# Side-chain replacements in an antibody Fv against a MIP18 family-like protein

The target is a MIP18 family-like domain-containing protein from Acidimicrobiales.

Target sequence: MSAPITGGETFSLASESAVVNATWSALSTVYDPELCLDVVSLGLVYDVRGNDTEVHVELTLTTPGCPASESLPAMARAAISEALGNKVAVDVRVVWDPPWSPAMMTETAARSLGFRGR

Starting Fv: VH: EVQLLESGGGLVQPGGSLRLSCAASGFSFRINPMSWVRQAPGKGLEWVSSILRGSYGVYYADSVKGRFTISRDNSKNTLYLQMNSLRAEDTAVYYCARINNPETNGYLQEHVWGQGTTVTVSS VL: QAVLTQPASLSASPGASASLTCTLRSGISVGSYDIYWYQQKPGSPPQYLLRYYSDSIKQQGSGVPSRFSGSKDASANAGILLISGLQSEDEADYYCMIWQSNLVVFGGGTKLTVL

The two are predicted to dock like this:
Amino acid sequence: MSAPITGGETFSLASESAVVNATWSALSTVYDPELCLDVVSLGLVYDVRGNDTEVHVELTLTTPGCPASESLPAMARAAISEALGNKVAVDVRVVWDPPWSPAMMTETAARSLGFRGR
Amino acid sequence: EVQLLESGGGLVQPGGSLRLSCAASGFSFRINPMSWVRQAPGKGLEWVSSILRGSYGVYYADSVKGRFTISRDNSKNTLYLQMNSLRAEDTAVYYCARINNPETNGYLQEHVWGQGTTVTVSS
Amino acid sequence: QAVLTQPASLSASPGASASLTCTLRSGISVGSYDIYWYQQKPGSPPQYLLRYYSDSIKQQGSGVPSRFSGSKDASANAGILLISGLQSEDEADYYCMIWQSNLVVFGGGTKLTVL
Repeated sequence: MSAPITGGETFSLASESAVVNATWSALSTVYDPELCLDVVSLGLVYDVRGNDTEVHVELTLTTPGCPASESLPAMARAAISEALGNKVAVDVRVVWDPPWSPAMMTETAARSLGFRGR
Repeated sequence: EVQLLESGGGLVQPGGSLRLSCAASGFSFRINPMSWVRQAPGKGLEWVSSILRGSYGVYYADSVKGRFTISRDNSKNTLYLQMNSLRAEDTAVYYCARINNPETNGYLQEHVWGQGTTVTVSS
Repeated sequence: QAVLTQPASLSASPGASASLTCTLRSGISVGSYDIYWYQQKPGSPPQYLLRYYSDSIKQQGSGVPSRFSGSKDASANAGILLISGLQSEDEADYYCMIWQSNLVVFGGGTKLTVL
């Protein structure tokens, strides 16, 4: 077993976990240009899978067909590529199932947009 | 209606292995964190493991680290717990649960529990 | 030291109120956590009752009577489950829970007896 990890988490497949973790961290820096909140807090990232050579991201959008639908996948791809380097192929796909709703946001993001926790 | 149905429990000898499954329905499984919680006879609830969406993180209680592996198959809406090197103290009812973290997912979402599946580790 | 401490048992009369406590250990503050509460009757899985962070950030579980409510006692560093108008069917085990980072932490549970 490797050294203990604070908070009780375990990285039993370190290389795959490290790529996936770095991808989630990179996605936390990608902001929706309309809402000015990151895509992770908005609940727009539906899936991240990967290994040392490739990563696949499923991303949704708050409004189908809006101009942000063209820019967010490219912004996400760029942020992930910067974090992972050129040896990892990055695939970001827009998905629509399930449809996004405000309930998918973190509590902090929802409050920032005027939603209440009740 | 949200439903969670566990299966795969049974009687197993110490040192053996068992794989639990949890079939989920009525909600968007792949975007929700999922957890396993167990309860030994006459004892309280003990968190075992959680898995966030997209393998964002997997987390284990110290008592099961290195022996248990949580996983999910989003195409089948199914949560798994692979239990290896089983010990008598692993004897419990194992519950599948949707327990959201308001900082990461589903800030208005109710928590949901399955009916449980019983694991007995005995010679 | 346990992260969450609950008294093992509590008794109260029908029609009275019961105040079930969930005390956080020193070093963490109840004001920073959503406190989740579950009811468990013998032979059944736990059932979600409610979540309480503050009076403006809380959630009652579907079908949970309004006589169940949450609060916090900051001076005791504790979450509180208040059950008013106690009924015989409220006799059960009650658990509190918090997310501590990405870990789920349960209290030891309180057996409530209504007599």

The site spans helices carrying W24, M104 and E107, strands carrying Y46 and E58, and loop residues including P98 and the C-terminal R118. The Fv meets it mainly through the heavy-chain CDRs. Numbering is sequential along each chain, and antibody residues are marked heavy or light. All structures here are computer models, and every effect on binding is predicted from them rather than measured. Each round is compared with the parent, the best design up to that point.

## Round 1: heavy L108N

Heavy L108, in CDR-H3, rests against target R118. With asparagine here, the Fv is a better predicted binder and becomes the parent.

The asparagine has no steady partner, but the pose shifts, and target R118 gains salt bridges with heavy E103 and light D34, plus packing from light I57. The benefit may come from giving the arginine access to these acids.

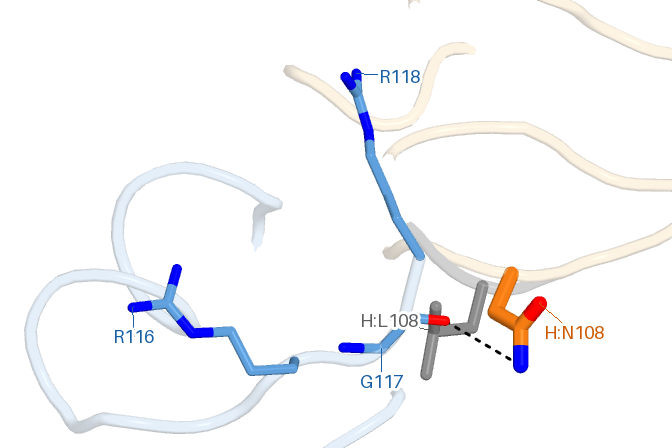
Heavy L108N, with the old side chain in gray, the new one in orange, and target R116, G117 and R118 in blue. The close-ups each come from a single predicted structure, whose polar contacts are dashed; the discussion ignores those that don't recur across predictions.

## Round 2: heavy I31W

In CDR-H1, heavy I31 lies against target Y46 and P98. Tryptophan is predicted to be severely damaging, so the parent stays.

The variant cannot be placed reliably on the target. An indole is probably too large for the space the isoleucine fills.

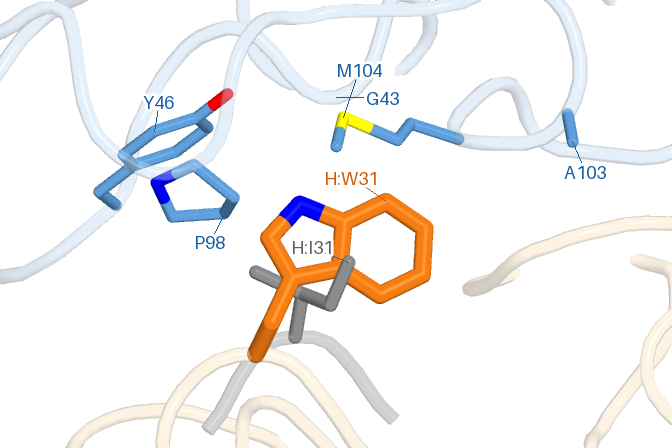
Heavy I31W with target Y46, P98 and M104.

## Round 3: light R51W

Light R51 is a framework residue with no consistent target contact in the parent. The tryptophan variant is a poorer predicted binder and is set aside.

Its pose is uncertain, and no lost contact at this position explains the result.

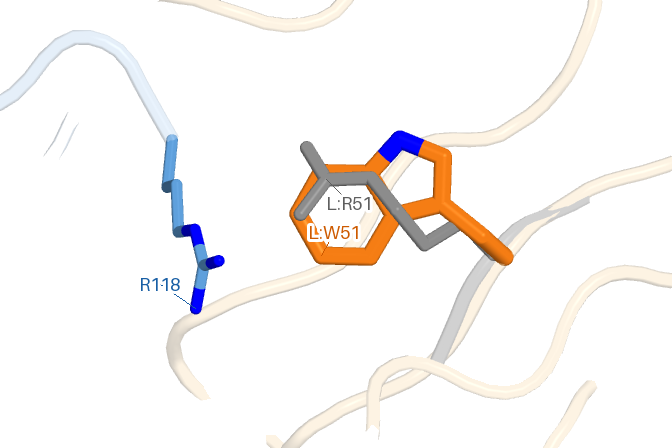
Light R51W laid onto the parent's pose, beside target R118.

## Round 4: heavy E103D

Heavy E103, in CDR-H3, forms a salt bridge with target R118 while lying against the like-charged target E107. Shortening it to aspartate is predicted to be damaging, and glutamate is retained.

Aspartate keeps both the salt bridge and the unfavorable neighbor. The pose moves, however, and heavy CDR-H2 loses contacts: R53 with target Y46, and G54 and Y56 with target W24. Holding the bridge with a shorter side chain may pull the Fv out of position.

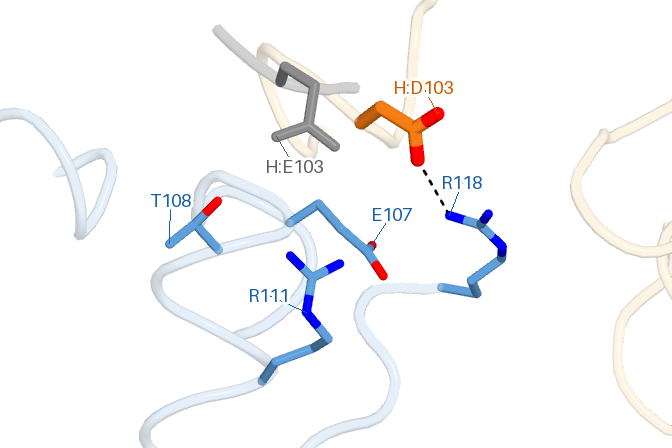
Heavy E103D among target E107, R111 and R118.

## Round 5: heavy P102S

The adjacent heavy P102 only grazes target T106, E107 and R118. Serine makes a much poorer predicted binder and is dropped.

No dependable pose emerges. With so little direct contact to lose, the likelier cost is in loop shape, since proline restricts the backbone as serine cannot.

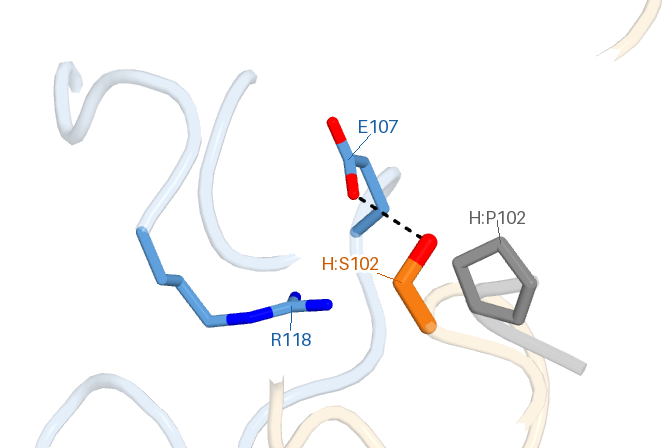
Heavy P102S near target E107 and R118.

## Round 6: heavy Y107F

Heavy Y107, also in CDR-H3, shares a backbone-to-backbone hydrogen bond with target A103. Removing its hydroxyl is predicted to be tolerated, with no clear gain, so the parent keeps tyrosine.

In a shifted pose, phenylalanine packs against target A103 and M104. The hydroxyl appears dispensable beside these nonpolar residues.

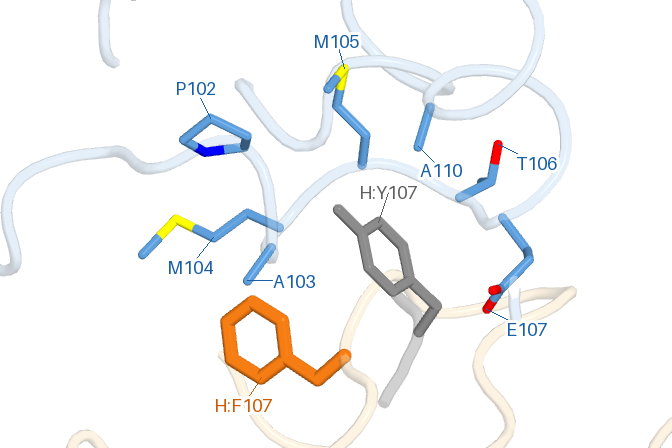
Heavy Y107F alongside target A103, M104 and E107.

## Round 7: heavy P102G and E103Y

This pair replaces the proline that skims target T106, E107 and R118 and the glutamate that bridges to that arginine. The result is a far poorer predicted binder, and neither replacement is kept.

The models give no trustworthy placement. Glycine may loosen the loop, and tyrosine cannot form the salt bridge, but their effects cannot be separated here.

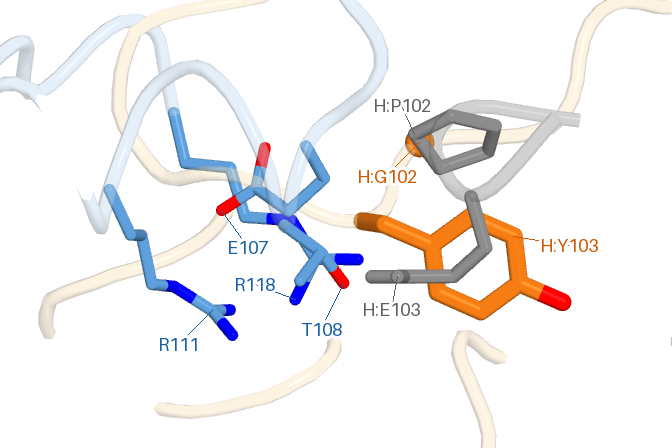
Heavy P102G and E103Y laid onto the parent's pose, with target E107, R111 and R118.

## Round 8: heavy R30D and Y107L

Heavy R30, in CDR-H1, makes a salt bridge with target E58 and a hydrogen bond to the backbone of target D97. Heavy Y107 has its backbone bond to target A103. Together the replacements are predicted to be highly damaging, and both are discarded.

There is no reliable pose to inspect. I suspect repulsion between the new aspartate and target E58, though losing the aromatic ring could also contribute.

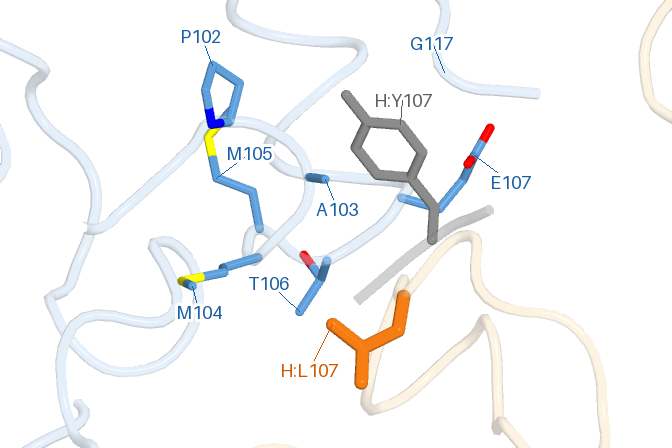
Heavy Y107L laid onto the parent's pose, near target A103, M104 and E107.

## Round 9: heavy R53F

From CDR-H2, heavy R53 packs against target W24 and Y46 and hydrogen-bonds to the target backbone at G43 and V45. The phenylalanine variant is a much poorer predicted binder, so arginine stays.

Its docking is unresolved. Phenylalanine might suit the aromatic neighbors, but its ring cannot donate those hydrogen bonds, which probably help anchor the loop.

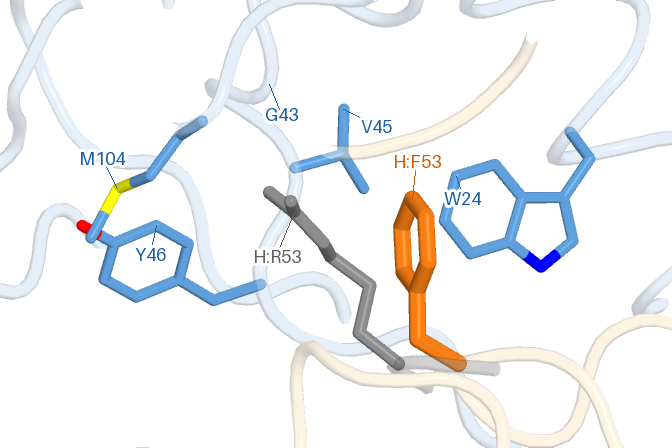
Heavy R53F with target W24, G43, V45 and Y46.

## Round 10: heavy P33A

Heavy P33 sits in CDR-H1 without a steady target contact. Alanine is predicted to be advantageous and is carried forward.

It makes no steady contact either, and the backbone bond between heavy Y107 and target A103 disappears. The contacts do not explain the gain; a change in loop conformation is one possibility.

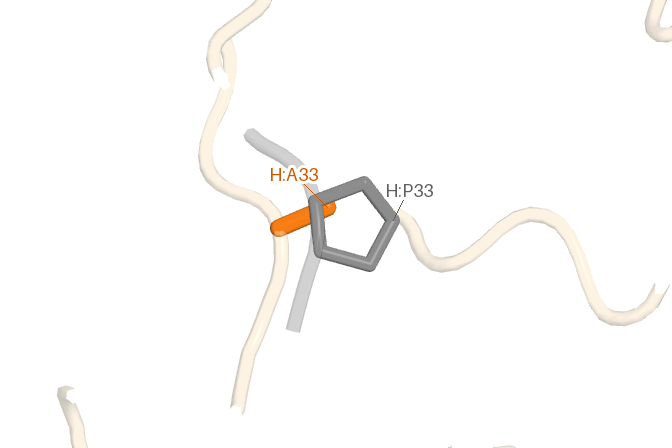
Heavy P33A, with no target residue close enough to be drawn.

## Round 11: heavy E103S

Heavy E103 still bridges to target R118 and lies against target E107. Serine gives a poorer predicted binder, leaving the parent unchanged.

The pose shifts, and serine merely brushes target T106 and E107. Relief from the like charge apparently does not repay the lost bridge and packing. Taken with the aspartate result, this suggests that both reach and charge matter.

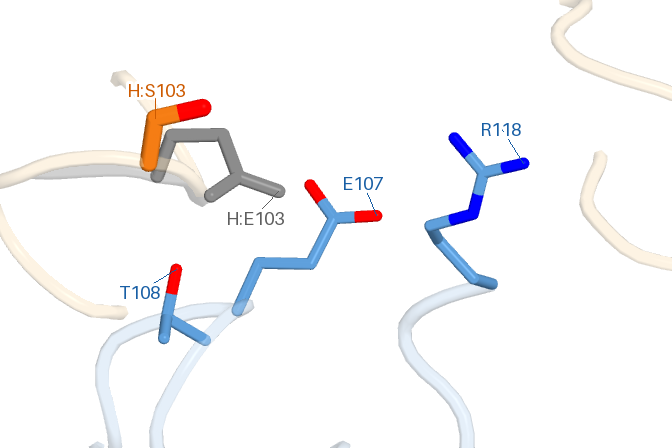
Heavy E103S near target E107, T108 and R118.

## Round 12: heavy N108L

Heavy N108 now makes only glancing contact with target A103, and this replacement restores the starting leucine. The change is predicted to be roughly neutral, and asparagine remains.

Leucine touches target A103 just as lightly, while heavy R53 loses its bond to target G43. The advantage of asparagine in round 1 thus seems to depend on context, as this parent also carries heavy P33A.

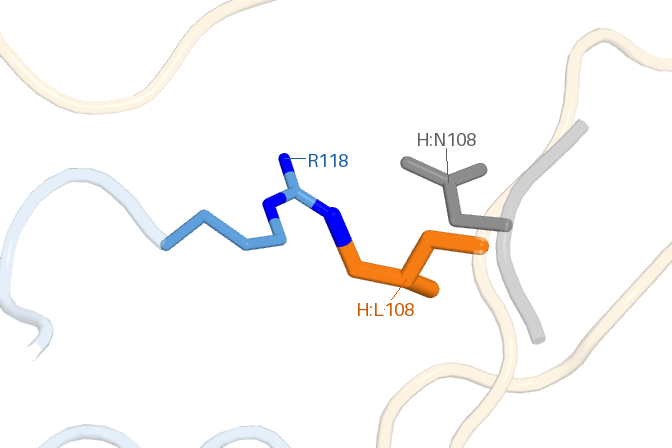
Heavy N108L with target R118.

## Round 13: heavy N105I and light W99F

Neither heavy N105, in CDR-H3, nor light W99, in CDR-L3, holds a steady target contact. Replacing both yields a far better predicted binder, which becomes the parent.

Heavy I105 settles against target W24 and V40, while light F99 has no steady partner. Heavy P102 gains packing with target R118, and heavy E103 no longer crowds target E107. Covering a hydrophobic patch with isoleucine is a plausible explanation, but neither replacement is tested alone.

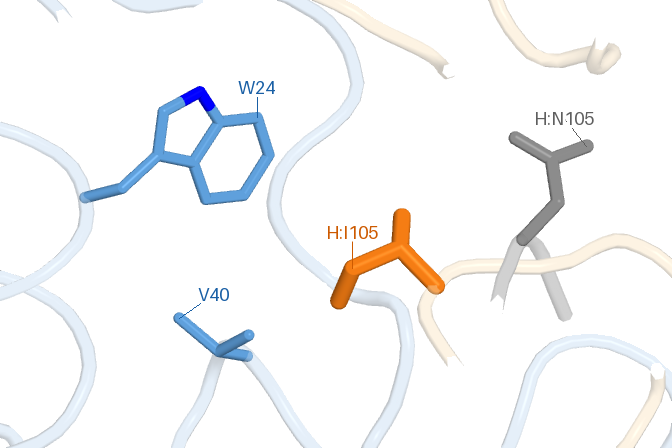
Heavy N105I with target W24 and V40.

## Round 14: heavy S55Y and P102K

Heavy S55, in CDR-H2, lightly touches target V20, N21 and W24. Heavy P102 now has a backbone bond with target E107 and rests on target R118. The combination is predicted to be strongly damaging and is not kept.

Tyrosine packs against target F11, N21 and W24, but lysine finds no steady partner. The pose shifts, and heavy R53, I105 and Y107 lose their packing with target Y46, W24 and A103, respectively. Losing the proline is a likely cause, given round 5, although the bulky tyrosine may also displace the Fv.

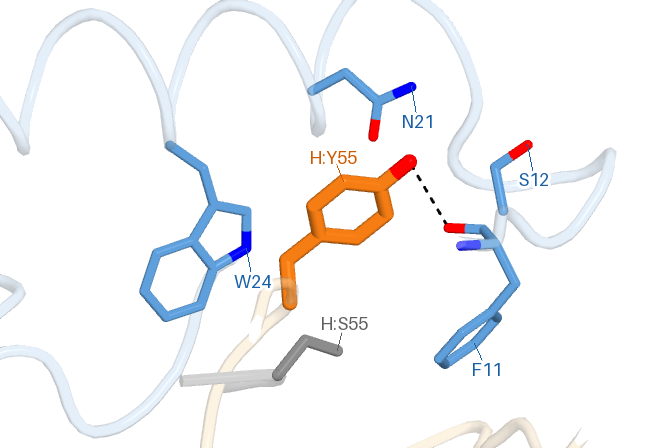
Heavy S55Y with the parent laid onto the new pose, beside target F11, N21 and W24.

## The best design and what the target wants

The round 13 design ranks highest and is a far better predicted binder than the start. It carries heavy P33A, N105I and L108N, with light W99F.

Final Fv: VH: EVQLLESGGGLVQPGGSLRLSCAASGFSFRINAMSWVRQAPGKGLEWVSSILRGSYGVYYADSVKGRFTISRDNSKNTLYLQMNSLRAEDTAVYYCARINNPETIGYNQEHVWGQGTTVTVSS VL: QAVLTQPASLSASPGASASLTCTLRSGISVGSYDIYWYQQKPGSPPQYLLRYYSDSIKQQGSGVPSRFSGSKDASANAGILLISGLQSEDEADYYCMIFQSNLVVFGGGTKLTVL

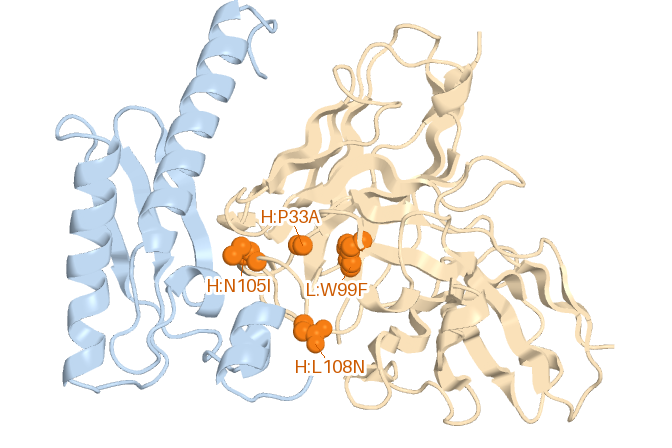
The final complex, with the target in pale blue, the Fv in pale orange and side chains that differ from the start as orange spheres.

The predictions favor arginine at heavy 53, bonding to the target backbone at G43 and V45, and probably at heavy 30, pairing with target E58. Around these anchors they favor nonpolar packing: heavy I31 on target Y46 and P98, heavy Y56 on target W24, and heavy I105, tested only alongside light W99F, on target W24 and V40. Either tyrosine or phenylalanine at heavy 107 suits target A103 and M104.

Proline is preferred at heavy 102, and glutamate over shorter side chains at heavy 103, although its salt bridge is not among the final contacts. Alanine is favored over proline at heavy 33, and arginine over tryptophan at light 51, which in the final model bonds to the backbone of target R118.

The predictions argue against a bulky ring at heavy 31, removing the anchoring arginines or the CDR-H3 proline, and adding local contacts at the expense of packing across the rest of the site.